The target is a STAS domain-containing protein from Cerasicoccus, possibly a single domain of it, with the sequence: MSTEHFTVQDLENGRLILLQGQLHAAACGSMNDDLLAVCEETDGPVTFDLGGVSFVASSFLRTVLTVNRAKARDAGFAIINVQPEVKKVFKMAGLWDALGMSKTN

The starting design is a 94-residue minibinder with the sequence: MIKIEEIPKTDVFKEALEFVKGKPIKYYRAFFEYKGYEFTIYLAEVEKDGKVSLAVVVEEKNSEEKPPYFDKDATLDQVLDDIAEIIKLYLEMQ

Modelled complex:
């Protein structure tokens, strides 16, 4: 599945989701349901690659936490390739360590 | 559902504004309670380079949180709803 803001790569076990662009409130409004759906379609781990993401709004943080709740205990959830300005947002929100991002970045 | 009120200038954003380096133009406050925890959500409209963004500081009675981040193309009500849900999800992780 591919949209303006993300591409899905099916792995042997799980999915790699490549996100891109500025994930402001309008972008999240158009993509979040599809993003959640593609995370639910696999029983395996989900990885978000934020290498193409230059901005995240609070709506994206909400979606990340929703996926984390669904995936982290069982199959696994990881976030990689976070750009410096986006890292600042996660750290300021108190989520960098809570989401295990210090281990995967 | 979350009631918001405009307030005078406040020191709550002192550190956030040094980091963001924008000009605050309006200040707001909202109250949020979840599972016995009481939160005060402070929002500021911050101007930088001709654009206005929202800076947010969330304060819980027994702790201080300073997540100044910027939302483009979002209303105050949207940001408040997102912050409330983020708080709920974060507390569920604990």
């Amino acid at each position: 599945m591919s949209t303006e803001h993300f591409t899905v790569q099916d792995l042997e076990n799980g999915r790699l989701i490549l996100l891109q662009g500025q994930l402001h409130a309008a972008a999240c409004g158009s993509m979040n349901d599809d993003l959640l759906a593609v995370c639910e379609e696999t029983d395996g781990p989900v990885t978000f690659d934020l290498g193409g993401v230059s901005f995240v709004a609070s709506s994206f943080l909400r979606t990340v936490l929703t996926v984390n709740r669904a995936k982290a205990r069982d199959a696994g959830f990881a976030i990689i390739n976070v750009q410096p300005e986006v890292k600042k947002v996660f750290k300021m929100a108190g989520l960098w360590d809570a989401l295990g991002m210090s281990k995967t970045n | 559902m979350i009631k918001i009120e405009e307030i005078p200038k406040t020191d709550v954003f002192k550190e956030a504004l040094e980091f963001v380096k924008g000009k605050p133009i309006k200040y707001y406050r909202a109250f949020f309670e979840y599972k016995g925890y009481e939160f005060t959500i402070y929002l500021a409209e911050v101007e930088k380079d001709g654009k206005v963004s929202l800076a947010v500081v969330v304060e819980e009675k027994n702790s201080e949180e300073k997540p100044p981040y910027f939302d483009k193309d979002a209303t105050l009500d949207q940001v408040l709803d997102d912050i409330a849900e983020i708080i709920k999800l974060y507390l569920e992780m604990q």

The site comprises a target helix bearing Ser58, Ser59, Leu61, Arg62, Leu65 and Arg69, the loop preceding it, and a nearby patch around Met92, Ala93 and Leu95. The binder meets this surface mainly with its fourth strand and second helix. All structures and binding effects described here come from computation rather than measurement. Replacements refer to the binder, and each design is compared with the baseline, the best design up to that point.

The first design, p.Pro67Phe, alters a fourth-strand proline that rests on target Met92 and Ala93. Incorporating it is predicted to boost affinity, and it becomes the baseline. Phe67 lies against Ala93 and Gly94, small residues that probably leave room for a larger nonpolar group.

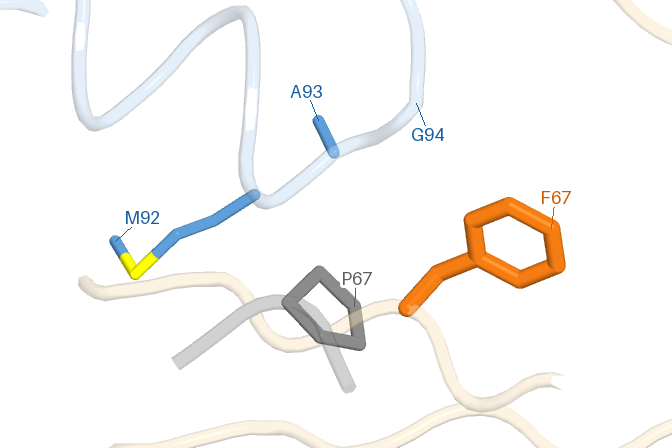
The p.Pro67Phe replacement beside target Met92, Ala93 and Gly94, with the old side chain in gray, the new one in orange and target residues in blue. Each close-up shows one of several predicted models, with close polar atoms joined by dashes; the text counts only contacts that most of the models share.

Next is p.Asp71Val + p.Asp82Ser + p.Met93Leu. Asp71, on the fourth strand, touches target Ala57 and hydrogen-bonds to the side chain and backbone of Ser58. On the second helix, Asp82 contacts target Ser58, bonds to the Ser59 backbone and forms a salt bridge with Arg62, while Met93 touches Ala98. The modelled binder holds the target far less firmly. It settles in a different pose, with Val71 on target Phe55, Ser82 grazing Phe55 to Ala57, and Leu93 on Leu65 and Leu95. Losing the aspartates' polar bonds is a plausible cause, although no replacement is isolated.

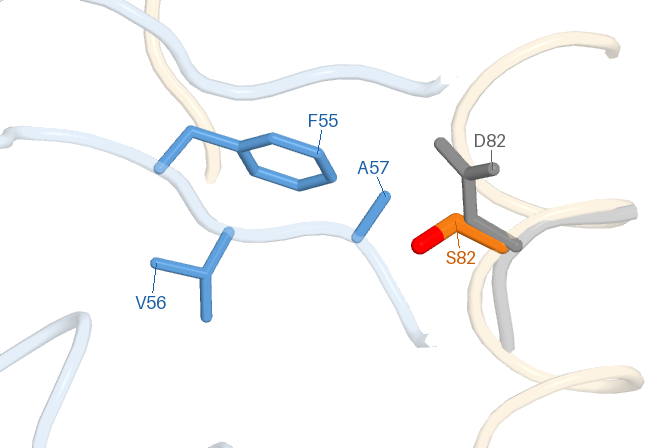
The p.Asp82Ser replacement near target Phe55, Val56 and Ala57, with the old binder laid onto the new pose.

The design p.Phe32Leu changes a first-strand residue with no persistent target contact. Predicted target engagement is comparable to the baseline. Leu32 also stays clear of the target, which likely explains the indifference.

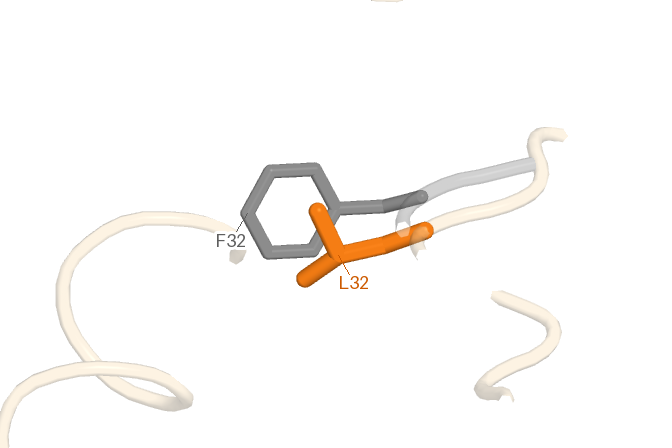
The p.Phe32Leu replacement, with no target residue near enough to draw.

In p.Phe19Ile + p.Asp71Leu + p.Glu85Trp, the original residues touch target Met92 from the first helix, Ala57 and Ser58 from the fourth strand, and Arg62 from the second helix, respectively. The combination is expected to reduce affinity sharply. No reliable binding arrangement emerges, so new contacts cannot be assigned. Leucine cannot reproduce the hydrogen bonds of Asp71, but the other replacements may also contribute.

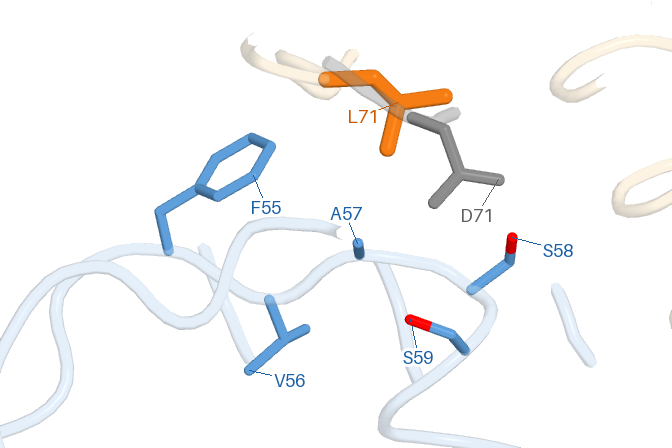
The p.Asp71Leu replacement beside target Phe55, Val56, Ala57, Ser58 and Ser59.

The replacement p.Phe19Trp enlarges the first-helix ring that leans on target Met92. With it, the binder is predicted to hold the target about as firmly, and Phe19 stays. Trp19 reaches target Lys88 and Val89 as well as Met92, so extra contact here seems to add little.

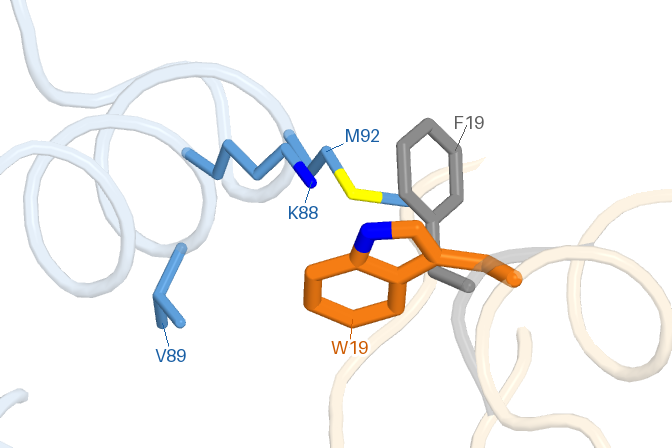
The p.Phe19Trp replacement beside target Lys88, Val89 and Met92.

The design p.Ile86Leu exchanges isomers at a second-helix position nestled among target Ser58, Leu61, Arg62 and Leu65. Computed engagement falls below the baseline. Leu86 keeps the same neighbors, and binder Leu89 and Met93 gain contacts with target Arg62 and Leu65, respectively, but Asp82 loses its bond to the target's Ser59 backbone. Moving the side-chain branch may subtly change how the helix sits, suggesting that shape matters as well as hydrophobicity.

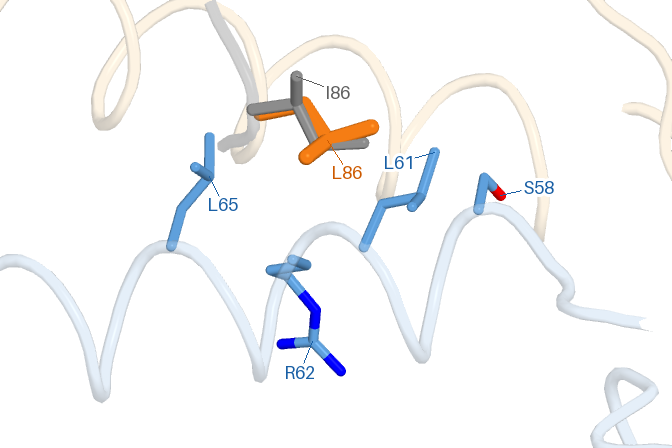
The p.Ile86Leu replacement among target Ser58, Leu61, Arg62 and Leu65.

The replacement p.Phe67Leu removes the ring that covers target Ala93 and Gly94. Incorporating it is not expected to alter affinity appreciably, and Phe67 is retained. Leu67 touches only Ala93, so neither aromaticity nor the Gly94 contact appears essential. A sizable nonpolar side chain in place of proline may suffice.

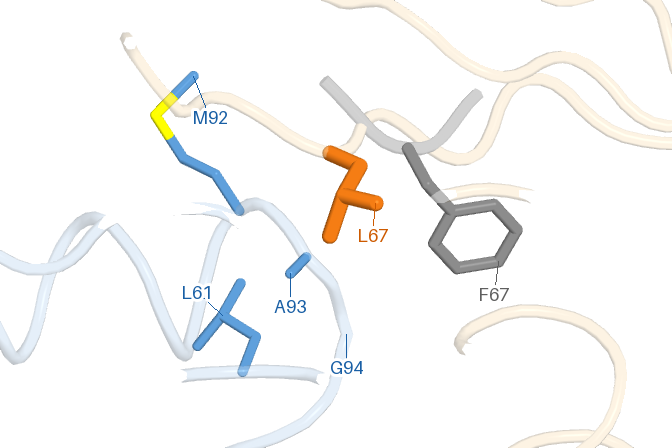
The p.Phe67Leu replacement near target Leu61, Met92, Ala93 and Gly94.

The design p.Gln78Lys adds a positive charge at a second-helix position without lasting target contact. The modelled binder holds the target about as firmly as the baseline does. Lys78 comes close to the like-charged target Arg62, but a flexible, probably solvated lysine may feel little repulsion.

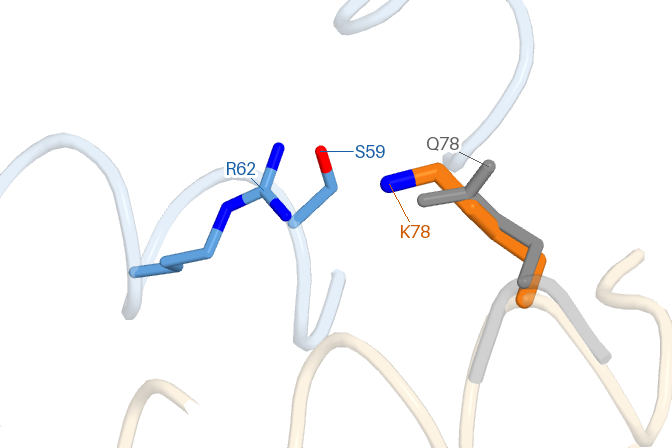
The p.Gln78Lys replacement near target Ser59 and Arg62.

In p.Pro68Leu + p.Ile83Leu + p.Ile86Glu, strand residue Pro68 touches target Met92, helix residue Ile83 brushes Ser58, and Ile86 sits among Ser58, Leu61, Arg62 and Leu65. Predicted engagement is greatly reduced, and the complex cannot be modelled with confidence. Placing a carboxylate against the target's leucines is the likeliest cost, even with Arg62 nearby, though the replacements are not tested separately.

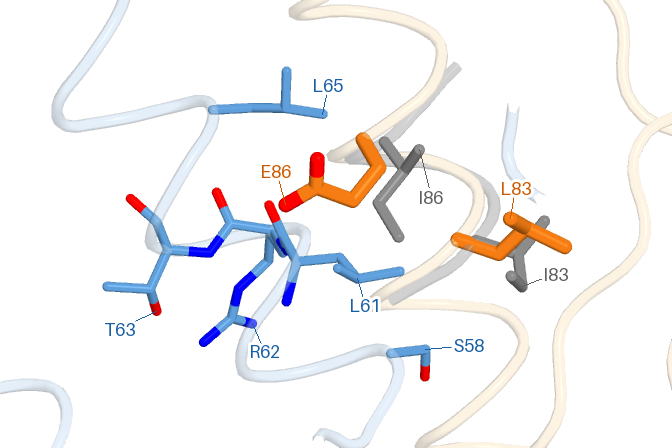
The p.Ile86Glu and p.Ile83Leu replacements near target Ser58, Leu61, Arg62, Thr63 and Leu65, with the variant laid onto the earlier design's pose.

The replacement p.Asp71Gly deletes the side chain that touches target Ala57 and hydrogen-bonds to Ser58. It is predicted to reduce affinity. The pose shifts, leaving Gly71 only skimming target Phe55. Binder Phe19 and Pro68 leave Met92, with Pro68 moving to Lys88, while Phe67 trades Gly94 for Met92 and Tyr69 meets Phe55. This single replacement suggests that Asp71 holds the strand in position, although glycine's flexibility may contribute.

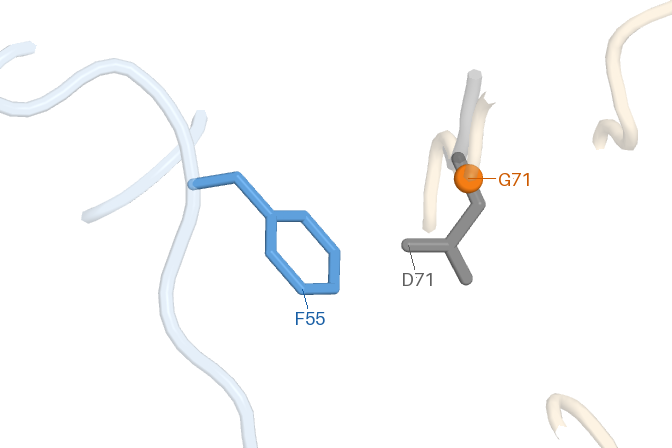
The p.Asp71Gly replacement near target Phe55, with the old binder laid onto the new pose.

The next design is p.Tyr69Phe + p.Asp81Glu + p.Tyr90Lys. In the baseline, neither Tyr69 on the fourth strand nor Asp81 on the second helix has a stable target contact, while Tyr90, further along that helix, rests on target Leu95. The binder is predicted to hold the target much more firmly, and all these replacements are carried forward.

Phe69 now packs against target Leu61 and Ala93, and Lys90 keeps the Leu95 contact while hydrogen-bonding to the Ala93 backbone. Glu81 remains away from the target. The gain comes despite Asp71 losing target Ala57 and Asp82 its Ser59 backbone bond. Shedding a hydroxyl may let the ring enter a nonpolar patch, and lysine offers both a hydrocarbon stem and an amine suited to a backbone carbonyl, but the credit cannot be divided.

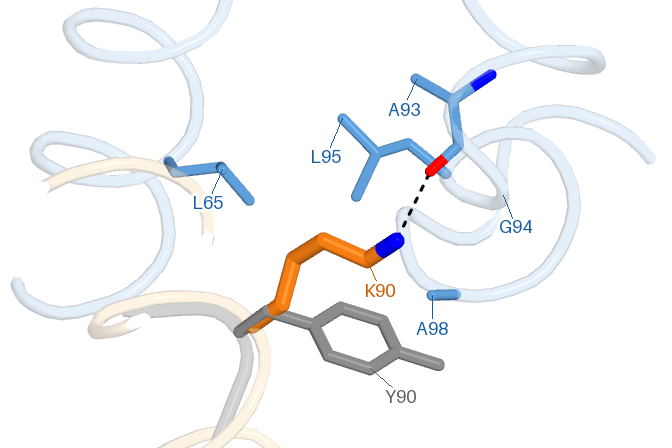
The p.Tyr90Lys replacement near target Leu65, Ala93, Gly94, Leu95 and Ala98.

The replacement p.Pro68Tyr changes the strand proline that lies on target Met92. Computed engagement improves, making this the new baseline. Tyr68 keeps that contact and adds a backbone-to-backbone hydrogen bond with Met92. Binder Phe70 moves from target Phe55 to Met92, and Lys90 gains a bond to the target's Gly94 backbone. Proline has no amide hydrogen, so replacing it probably frees the strand edge to pair with the target.

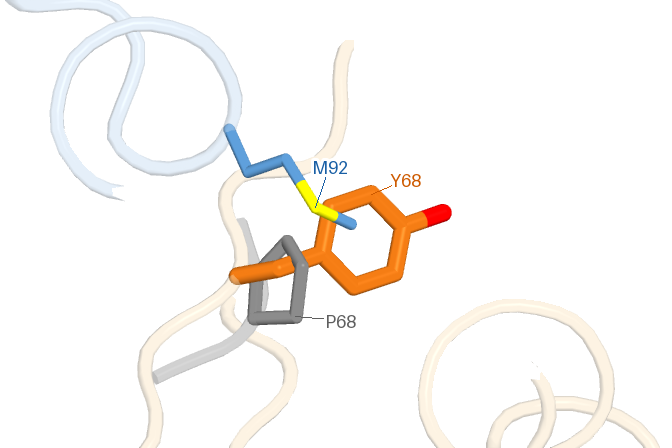
The p.Pro68Tyr replacement beside target Met92.

The design p.Glu92Gln neutralizes a second-helix residue that forms a salt bridge with target Arg69. Incorporating it is expected to leave affinity essentially unchanged, and Glu92 stays. Gln92 hydrogen-bonds to the same arginine, so a neutral polar partner appears sufficient.

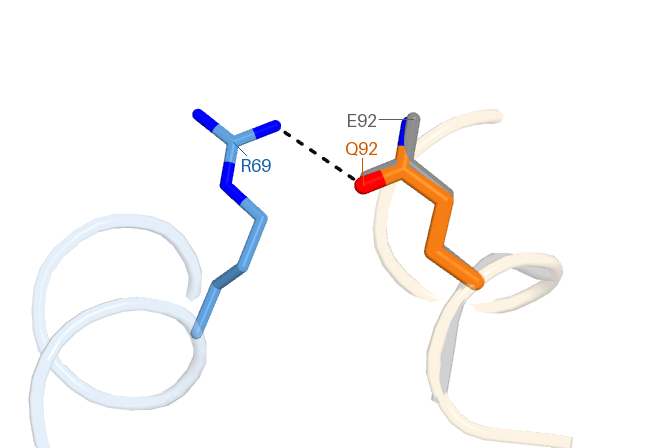
The p.Glu92Gln replacement beside target Arg69.

The replacement p.Glu85Gln removes the charge from a second-helix side chain lying along target Arg62. The modelled binder holds the target about as firmly, and the baseline stands. Gln85 packs in the same place, implying that this contact depends little on charge.

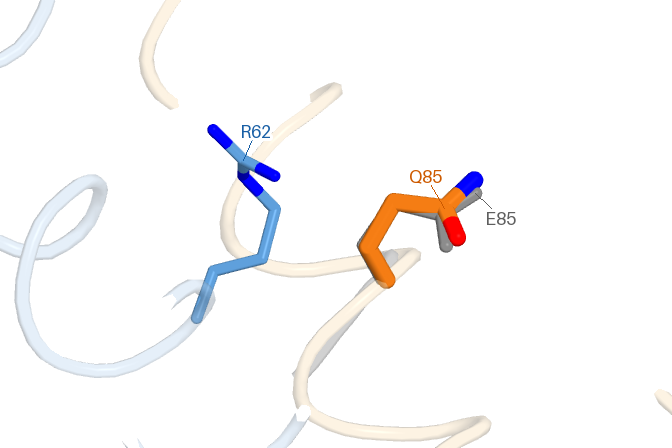
The p.Glu85Gln replacement beside target Arg62.

The design p.Asp82Thr + p.Ile86Met + p.Leu89Phe remodels the second helix. Asp82 touches target Ser58 and Ser59 and pairs with Arg62, Ile86 contacts Ser58, Leu61, Arg62 and Leu65, and Leu89 lies on Leu65 and Arg69. Predicted engagement drops far below the baseline. Thr82 still touches Ser58 and Arg62 but loses Ser59 and the salt bridge, Met86 loses Ser58, and Phe89 keeps its predecessor's partners. Binder Phe69 gains contact with target Ser58. The missing charge pair and a poorer fit along the helix could both be responsible.

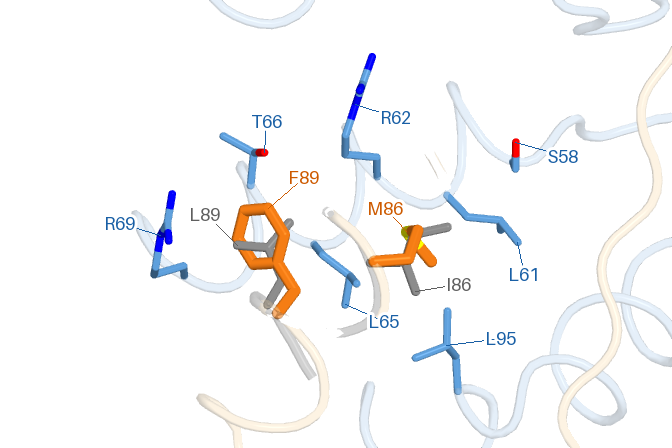
The p.Ile86Met and p.Leu89Phe replacements near target Ser58, Leu61, Arg62, Leu65, Thr66, Arg69 and Leu95.

The replacement p.Tyr68Ile changes the strand residue that packs and pairs backbones with target Met92. It is predicted to make little difference to affinity, and Tyr68 is kept. Ile68 preserves both interactions, supporting the inference that the available backbone matters more than the ring.

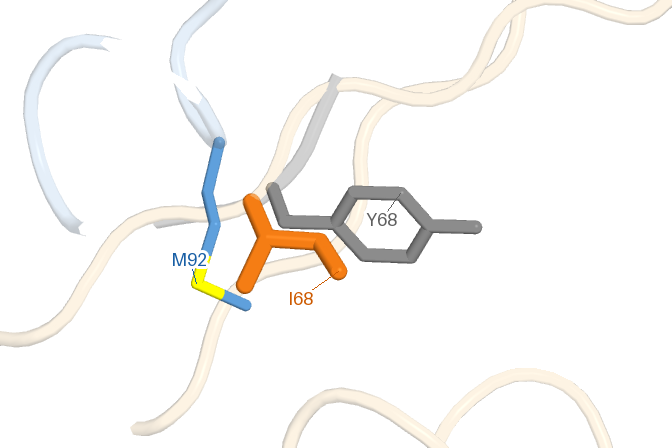
The p.Tyr68Ile replacement beside target Met92.

The best design overall is p.Pro67Phe + p.Pro68Tyr + p.Tyr69Phe + p.Asp81Glu + p.Tyr90Lys. It has a confidently modelled interface and is predicted to bind far better than the starting design. Its sequence is: MIKIEEIPKTDVFKEALEFVKGKPIKYYRAFFEYKGYEFTIYLAEVEKDGKVSLAVVVEEKNSEEKFYFFDKDATLDQVLEDIAEIIKLKLEMQ

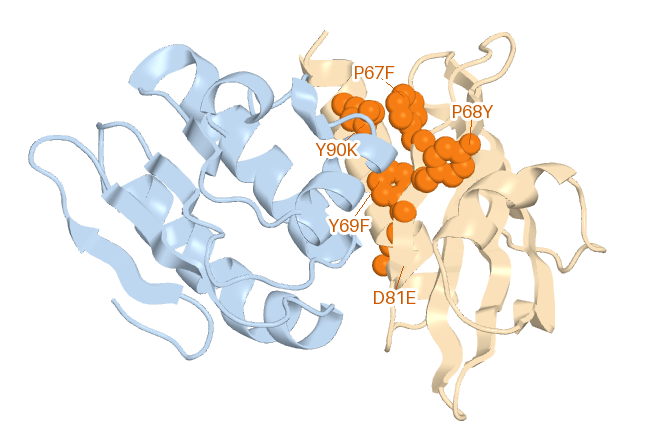
The final complex, with the target in pale blue, the binder in pale orange and the side chains that differ from the start as orange spheres.

For this target, the predictions favor a binder strand that covers the patch around Met92 and Ala93, with phenylalanine or leucine at 67, tyrosine or isoleucine at 68 for packing and backbone pairing, and Asp71 to bond with target Ser58. On the binder's helix, they favor isoleucine at 86 against target Leu61 and Leu65. Phe69 in the nonpolar patch and Lys90 against the target backbone are favored as part of a combination, and the evidence for keeping Asp82 opposite target Arg62, with Leu89 and Met93 alongside, likewise comes only from combined replacements. Binder positions 85 and 92 accept glutamate or glutamine, and position 19 accepts phenylalanine or tryptophan. The predictions weigh against proline at 67 or 68, stripping the polar side chain from 71, and reshaping position 86 or, probably, placing a charge there.